The target is a BDI-0842-like domain-containing protein from Bacteroidales, possibly just one domain of it. Its site combines a helical face, bearing tyrosines, a threonine and glutamates, with neighboring loops and strands. The binder is a nanobody, numbered sequentially along its chain. Every structure and binding outcome here is a computed prediction; nothing has been measured.

Target sequence: MKKILLIILAISLFGCGGNKPSQEQKDKADRYVQSLVDADIGIYKGELTDANFLILAVDAYSGANFDAYARTYLEEAQGKGLEIKGVYIVDIKNCQFGDGWVSGDRIGKAFK

Starting nanobody: QVQLQESGGGTVQPGGSLKLSCSAAPESNGGINAFGWFRQAPGQEREFVAGINWLSGKTYYADSVKGRFTISRDNAMNAVYLQMNSVKAEDTAVYYCAATLFLRGYFSPESFDYWGQGTQVTVSS

The two are predicted to dock like this:
């Protein structure tokens, strides 16, 4: 009960334009990310950030067009009902994931 | 639009080797999740030969070619190869390169959106 109240209060205090993802959107993003991880296609982790970006971690290699990968996943995610501003790609070797945030250089991007 | 170009087909003796190449134009390397090699012999349906998930590099083979054929990639060239060793008469077919942006699960012709025009491989004595 106290943790739920604190979460609700923090969301209210951060109400800058109402852009934070709902719990429904967070759950949908987690299912989508898990589907990518389960597909064994080279995406190892992901997070829907508080700023409504989907961040996906890959094992980065030279020569790849990560903006194109970000575009592909943006289109698929939006088709599955994710309300996101864009997708960023990060290198799994040089990032950290937390609740609603991801650190590390963005090596690929695509925006709505 | 992904445009695929196969090369390397030809005639080879049983037990011999041949290497097929498939390249995508540089503008069409956008988010390809998988490449596959398929083949079609006269009077037969197109069948899976070998596939690769692009980001992970994980490879898949039909049982009929396991241990004889190897799929590989060149990330910088946006290209895939099929090394065909110990070839048999049954390997005679037109070989097609295929690509998809959205592969989930099984390597089947229905899962692939883009196809090359094919290259003939003939195994003859």
């Amino acid at each position: 009960m106290k943790k739920i109240l604190l979460i609700i209060l923090a969301i209210s205090l951060f109400g800058c334009g109402g852009n934070k993802p709902s719990q429904e959107q967070k759950d949908k993003a987690d299912r989508y990310v898990q589907s990518l991880v389960d597909a064994d296609i080279g995406i190892y982790k992901g997070e829907l950030t508080d700023a409504n970006f989907l961040i996906l971690a890959v094992d980065a290699y030279s020569g790849a067009n990560f903006d194109a990968y970000a575009r592909t996943y943006l289109e698929e995610a939006q088709g599955k009902g994710l309300e996101i501003k864009g997708v960023y790609i990060v290198d799994i070797k040089n990032c950290q994931f937390g609740d609603g945030w991801v650190s590390g250089d963005r090596i690929g991007k695509a925006f709505k | 639009q992904v445009q695929l170009q196969e090369s390397g087909g030809g005639t080879v003796q049983p037990g011999g080797s041949l290497k097929l190449s498939c390249s995508a134009a540089p503008e069409s390397n956008g988010g390809i999740n998988a490449f596959g090699w398929f083949r079609q012999a006269p009077g037969q349906e197109r069948e899976f030969v070998a596939g690769i998930n692009w980001l992970s590099g994980k490879t898949y083979y039909a049982d009929s070619v396991k241990g004889r054929f190897t799929i590989s990639r060149d990330n910088a060239m946006n290209a895939v190869y099929l090394q065909m060793n110990s070839v048999k008469a049954e390997d005679t077919a037109v070989y097609y390169c295929a690509a998809t942006l959205f592969l989930r699960g099984y390597f089947s012709p229905e899962s692939f959106d883009y196809w090359g025009q094919g290259t003939q491989v003939t195994v003859s004595s």

At the outset, the nanobody's CDR1 loop hydrogen-bonds to target Tyr69 and Tyr73, CDR2 lies against target Asp40, Ile41 and Gly42, and CDR3 reaches target Thr72 and Glu76. Each mutant is built on the best design so far, called the reference, and compared with it. Substitutions are always in the nanobody.

Is binding diminished with aspartate in place of Asn33, phenylalanine in place of Leu55 and isoleucine in place of Arg104? Yes, the prediction is weaker binding. The original residues supply a hydrogen bond to target Tyr73, packing against Gly42 and Tyr69, and a salt bridge to Glu76, respectively. Isoleucine cannot form that bridge, but the mutant has no reliable pose, and blame cannot be apportioned.

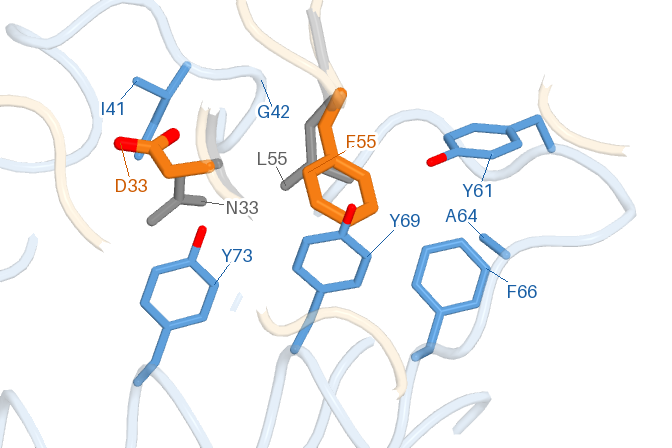
Phenylalanine at 55 and aspartate at 33, overlaid on the reference pose near target Gly42, Tyr69 and Tyr73, with old side chains gray, new ones orange and target residues blue. These views use one predicted model apiece and draw its polar contacts as dashes; the discussion ignores those that don't recur across predictions.

Is aspartate in place of Gly31, with leucine in place of Ile32 and isoleucine in place of Leu55, an upgrade? No, a predicted downgrade. In the reference, Gly31 grazes the target helix and the backbone of Ile32 hydrogen-bonds to target Tyr69. The mutant cannot be placed with confidence, so we have no new contacts to read.

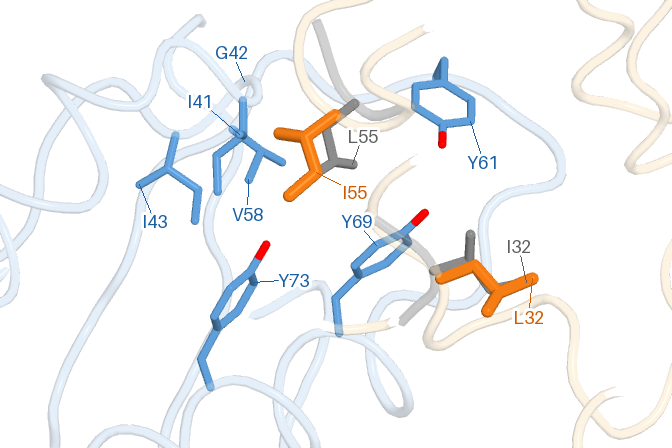
Isoleucine at 55 and leucine at 32, overlaid on the reference pose near target Gly42, Ile43 and Tyr69.

Would asparagine in place of Gly31 and phenylalanine in place of Asn33 hurt the grip on the target? Yes, they are expected to weaken it. Phenylalanine cannot keep the side-chain hydrogen bond to target Tyr73, and both substitutions add bulk beside the helix. Crowding is plausible, though the pose is too uncertain to show it.

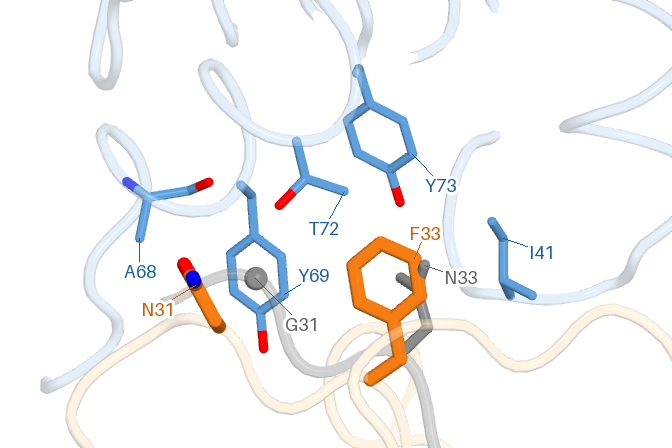
Phenylalanine at 33 and asparagine at 31, with target Ala68, Tyr69, Thr72 and Tyr73.

Is binding diminished with arginine in place of Gly31 and tyrosine in place of Leu55? Yes, predicted binding falls, again without a dependable pose. Either larger side chain might fit poorly, arginine beside target Ala68 or tyrosine between target Gly42 and Tyr69. The starting design remains the reference.

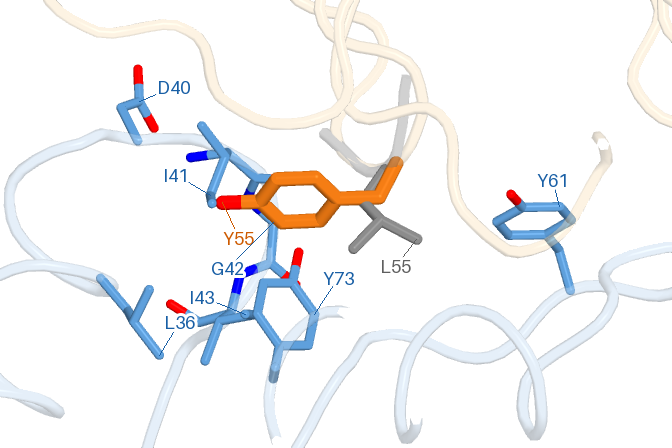
Tyrosine at 55, overlaid on the reference pose near target Ile41, Gly42, Ile43 and Tyr73.

Is methionine in place of Trp54, with lysine in place of Leu101, an upgrade? Yes, a large predicted upgrade, and this mutant becomes the reference. Before and after, position 54 only brushes target Tyr61 and Tyr69, and position 101 only brushes Thr72. The visible gain is at the nanobody's Leu55, which now also packs against target Ile43 and Phe66. Perhaps removing a bulky neighbor lets it settle deeper, although the two substitutions are not separated.

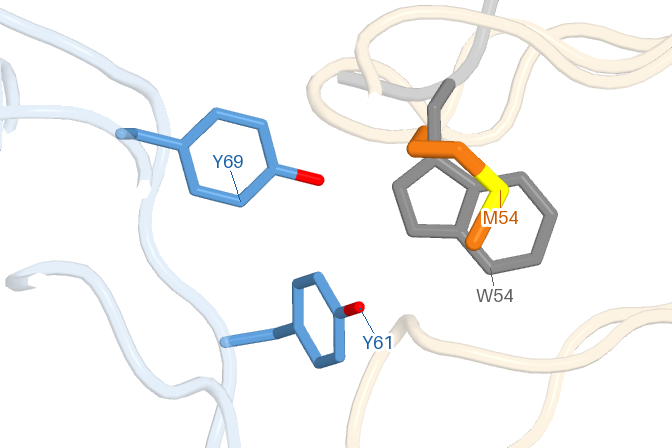
Methionine at 54, with target Tyr61 and Tyr69.

Would glutamate in place of Asn53 and valine in place of Leu103 hurt the grip? Yes, it should weaken, according to the prediction. Both original residues pack against target Ile41, and Asn53 also hydrogen-bonds to its backbone; the replacements hardly reach it. Valine is shorter than leucine, and glutamate may be unwelcome beside target Asp40, another acid.

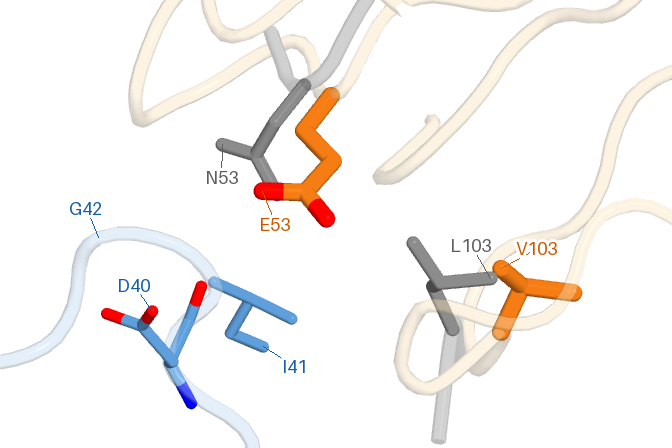
Glutamate at 53 and valine at 103, with target Asp40, Ile41 and Gly42.

Is binding diminished with asparagine in place of Leu55 and methionine in place of Arg104? Yes, the predicted loss is severe, and no trustworthy pose emerges. Leu55 occupies a largely nonpolar pocket formed by target Gly42, Ile43, Val58, Phe66 and Tyr69, probably a poor home for an amide. Methionine, meanwhile, has no charge to offer target Glu76.

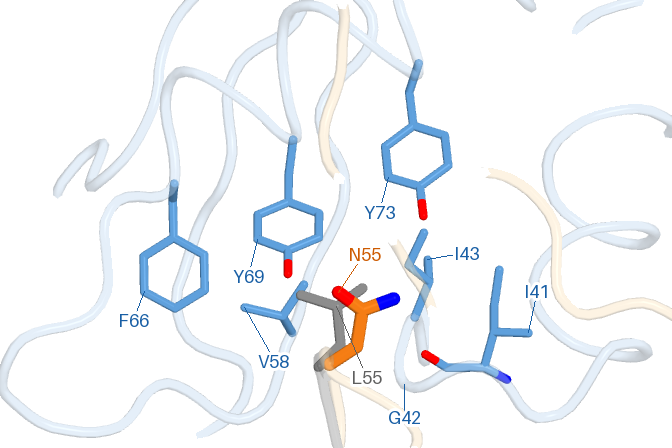
Asparagine at 55, overlaid on the reference pose near target Ile43, Val58, Phe66 and Tyr69.

Is aspartate in place of Gly31, by itself, an upgrade? No, it is computed to be a downgrade. Glycine hydrogen-bonds through its backbone to target Thr72. Aspartate also bonds to Thr72 and adds packing against Ala68 and Tyr69, but the nanobody's Leu55 loses target Ile43 and Phe66. A local gain seems to be paid for in the pocket.

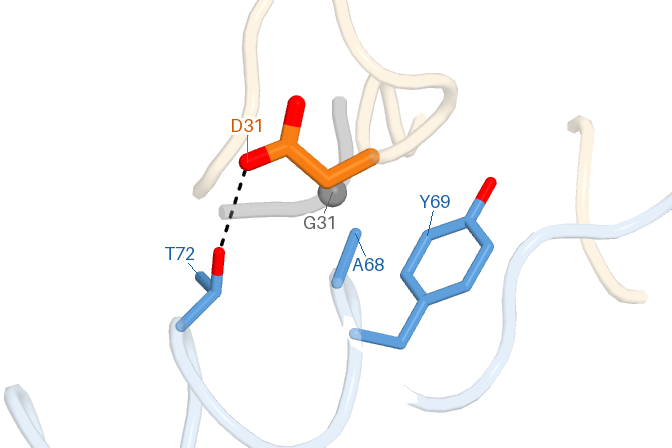
Aspartate at 31, with target Ala68, Tyr69 and Thr72.

Would isoleucine in place of Leu55 and glycine in place of Ser56 hurt the grip? Yes, the modelled grip loosens. Isoleucine keeps most of the pocket contacts but exchanges target Phe66 for Tyr73, while position 56 remains marginal. Branching nearer the backbone may suit the pocket less well, or glycine may make the loop too flexible.

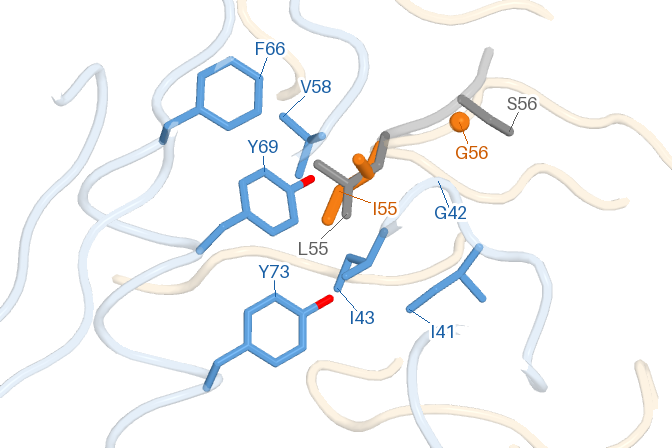
Isoleucine at 55 and glycine at 56, with target Gly42, Ile43, Phe66 and Tyr73.

Is binding diminished with arginine in place of Asn29 and valine in place of Leu55? Yes, sharply so in the prediction, which yields no convincing pose. Asn29 lies lightly against target Ala68, Arg71 and Glu75, so arginine could meet a like charge there. Valine may be too short for the pocket that leucine fills.

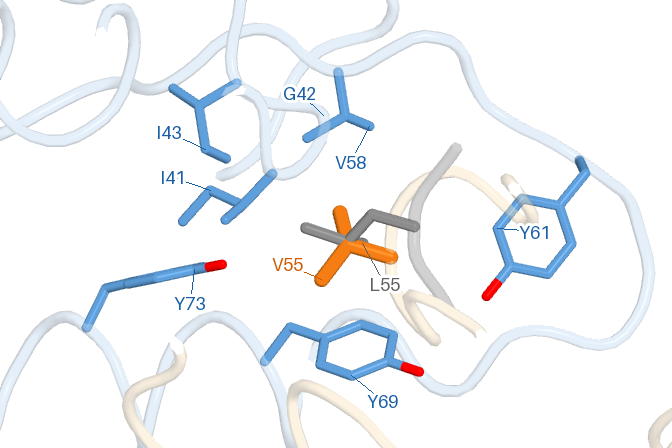
Valine at 55, with target Gly42, Ile43, Val58 and Tyr69.

Is isoleucine in place of Asn53, with tyrosine in place of Phe102, an upgrade? Yes, a predicted upgrade, and we carry both forward. Isoleucine gives up the hydrogen bond to the backbone of target Ile41 but keeps the packing, one nonpolar side chain against another. Tyrosine rests on target Thr72 and Glu76 as phenylalanine does, and its hydroxyl may suit that polar surface. Either could account for the gain.

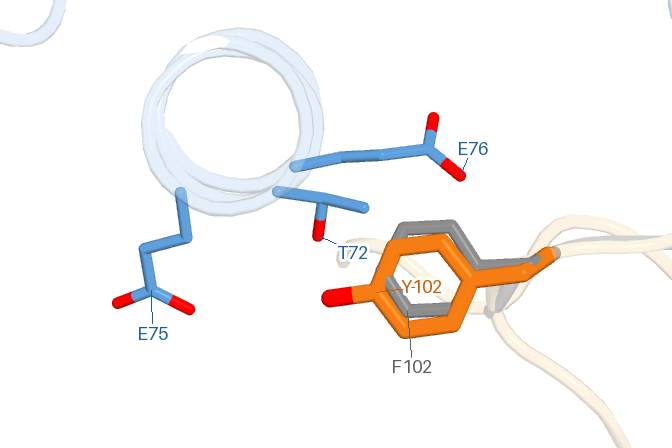
Tyrosine at 102, with target Thr72, Glu75 and Glu76.

Would asparagine in place of Ser56 hurt the grip? No, predicted binding holds about steady. Serine skims target Gly42 and Tyr44, whereas asparagine packs against Gly42. The closer contact brings no clear benefit, and the reference keeps serine.

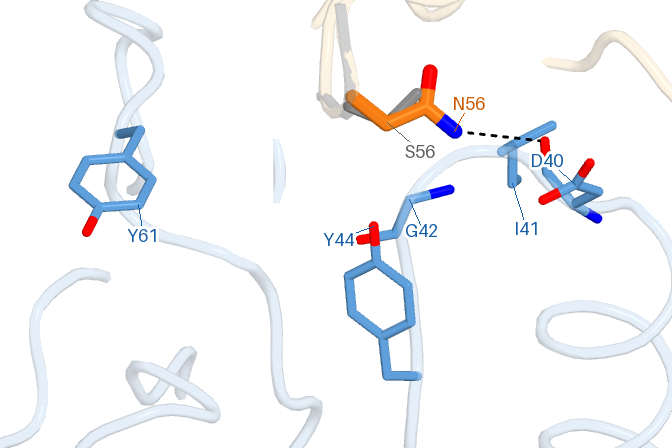
Asparagine at 56, with target Ile41, Gly42 and Tyr44.

Is binding diminished with proline in place of Asn33? No; it is predicted to be enhanced, giving a new reference. Asparagine's packing against target Ile41 and hydrogen bond to Tyr73 give way to packing against Thr72, a contact the nanobody's Tyr102 loses. These exchanges do not explain the gain. Proline may help by stiffening CDR1, which neither aspartate nor phenylalanine would do.

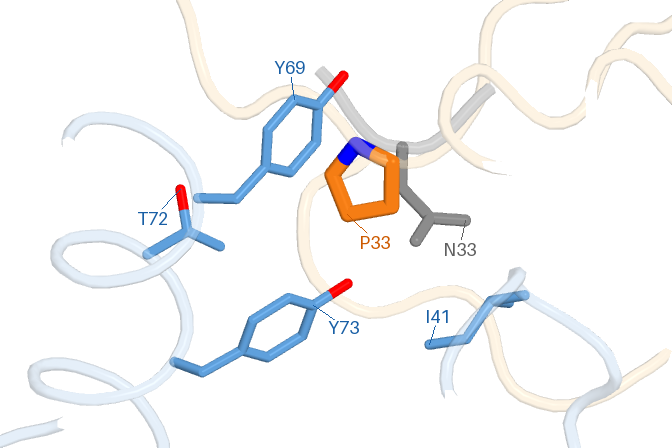
Proline at 33, with target Ile41, Tyr69, Thr72 and Tyr73.

Is phenylalanine in place of Gly31, with threonine in place of Ser56, an upgrade? No, a steep predicted downgrade. Position 31 keeps its bond to target Thr72 and adds a backbone hydrogen bond to Ala68 and packing against Ala68 and Tyr69. The nanobody's Arg104 gains contact with target Ser35, and threonine stays peripheral. However, the nanobody's Ile32 loses its backbone bond to target Tyr69, suggesting that bulk at 31 displaces the loop.

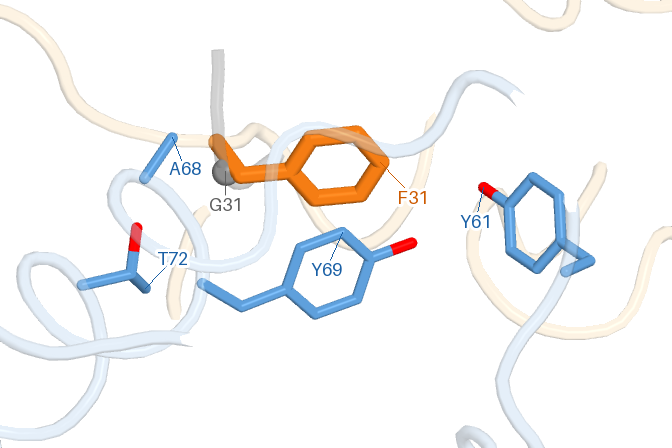
Phenylalanine at 31, with target Ala68, Tyr69 and Thr72.

Would leucine in place of Lys101, phenylalanine in place of Leu103 and lysine in place of Tyr106 hurt the grip? No, they are expected to improve it, and all three enter the reference. The restored leucine touches target Thr72 less than lysine does, phenylalanine keeps the packing against Ile41, and position 106 makes no lasting contact either way. The nanobody's Gly31 gains a backbone hydrogen bond to target Ala68. A broader cover for Ile41 may help, but no substitution can be credited alone.

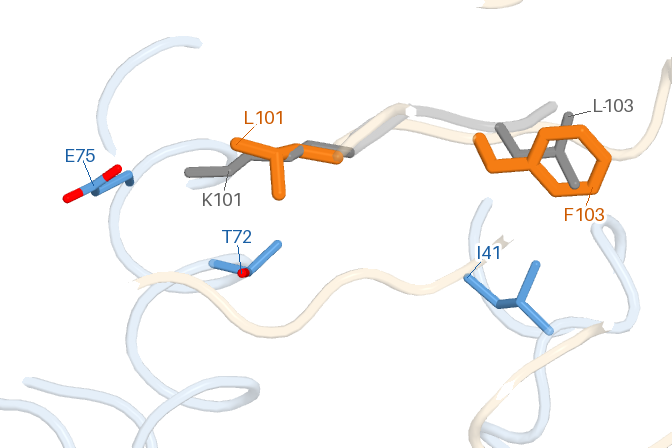
Phenylalanine at 103 and leucine at 101, with target Ile41, Thr72 and Glu75.

Is binding diminished with leucine in place of Ile32? No; the computed binding is enhanced, and leucine stays. The backbone hydrogen bond to target Tyr69 persists, and the nanobody's Pro33 now packs against that tyrosine, suggesting a better-seated loop. Notice that this same substitution appears in an earlier losing mutant, where its companions or the different background may have hidden its value.

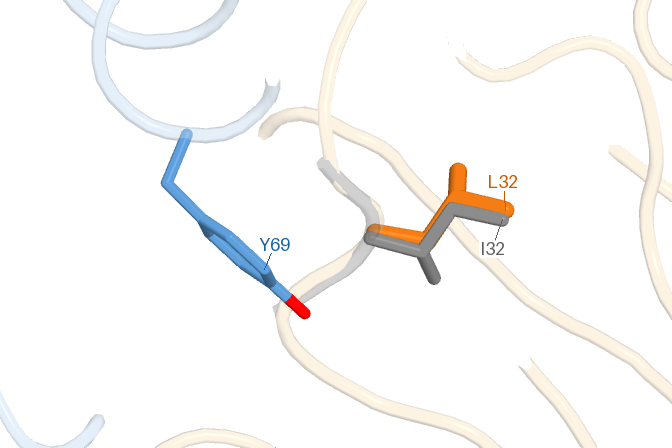
Leucine at 32, with target Tyr69.

This mutant is the best overall, with a confidently modelled interface and far better predicted binding than the start. It carries Leu32, Pro33, Ile53, Met54, Tyr102, Phe103 and Lys106.

Final nanobody: QVQLQESGGGTVQPGGSLKLSCSAAPESNGGLPAFGWFRQAPGQEREFVAGIIMLSGKTYYADSVKGRFTISRDNAMNAVYLQMNSVKAEDTAVYYCAATLYFRGKFSPESFDYWGQGTQVTVSS

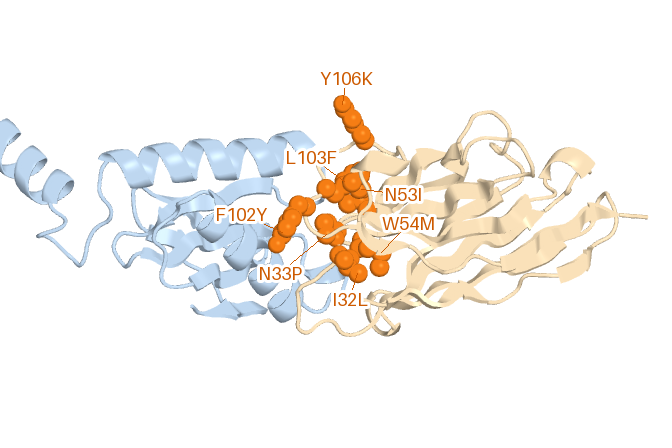
The whole final complex, with the target pale blue, the nanobody pale orange and side chains that differ from the start as orange spheres.

So what does this target want? Along its helix, the predictions favor a CDR1 that bonds through its backbone to target Ala68, Thr72 and Tyr69, with glycine at 31, leucine at 32 and proline at 33. In CDR2 they favor leucine at 55 against target Gly42, Phe66 and Tyr69, and probably the slimmer methionine at 54. Target Ile41 appears to prefer nonpolar company from positions 53 and 103, and an aromatic ring at 102 covers target Thr72 and Glu76.

The favored design also keeps two salt bridges, from Lys58 to target Asp40 and from Arg104 to target Glu76, while its Glu27 and framework Asn75 hydrogen-bond to the target loop region at Asn65 and Ser62. The predictions argue against adding a side chain at 31 and, less directly because those substitutions always have companions, against replacing Leu55, removing the charge at 104 or placing an acid at 53. Above all, they give little reward to extra contacts that cost the backbone bond to target Tyr69 or the fit of the nanobody's Leu55.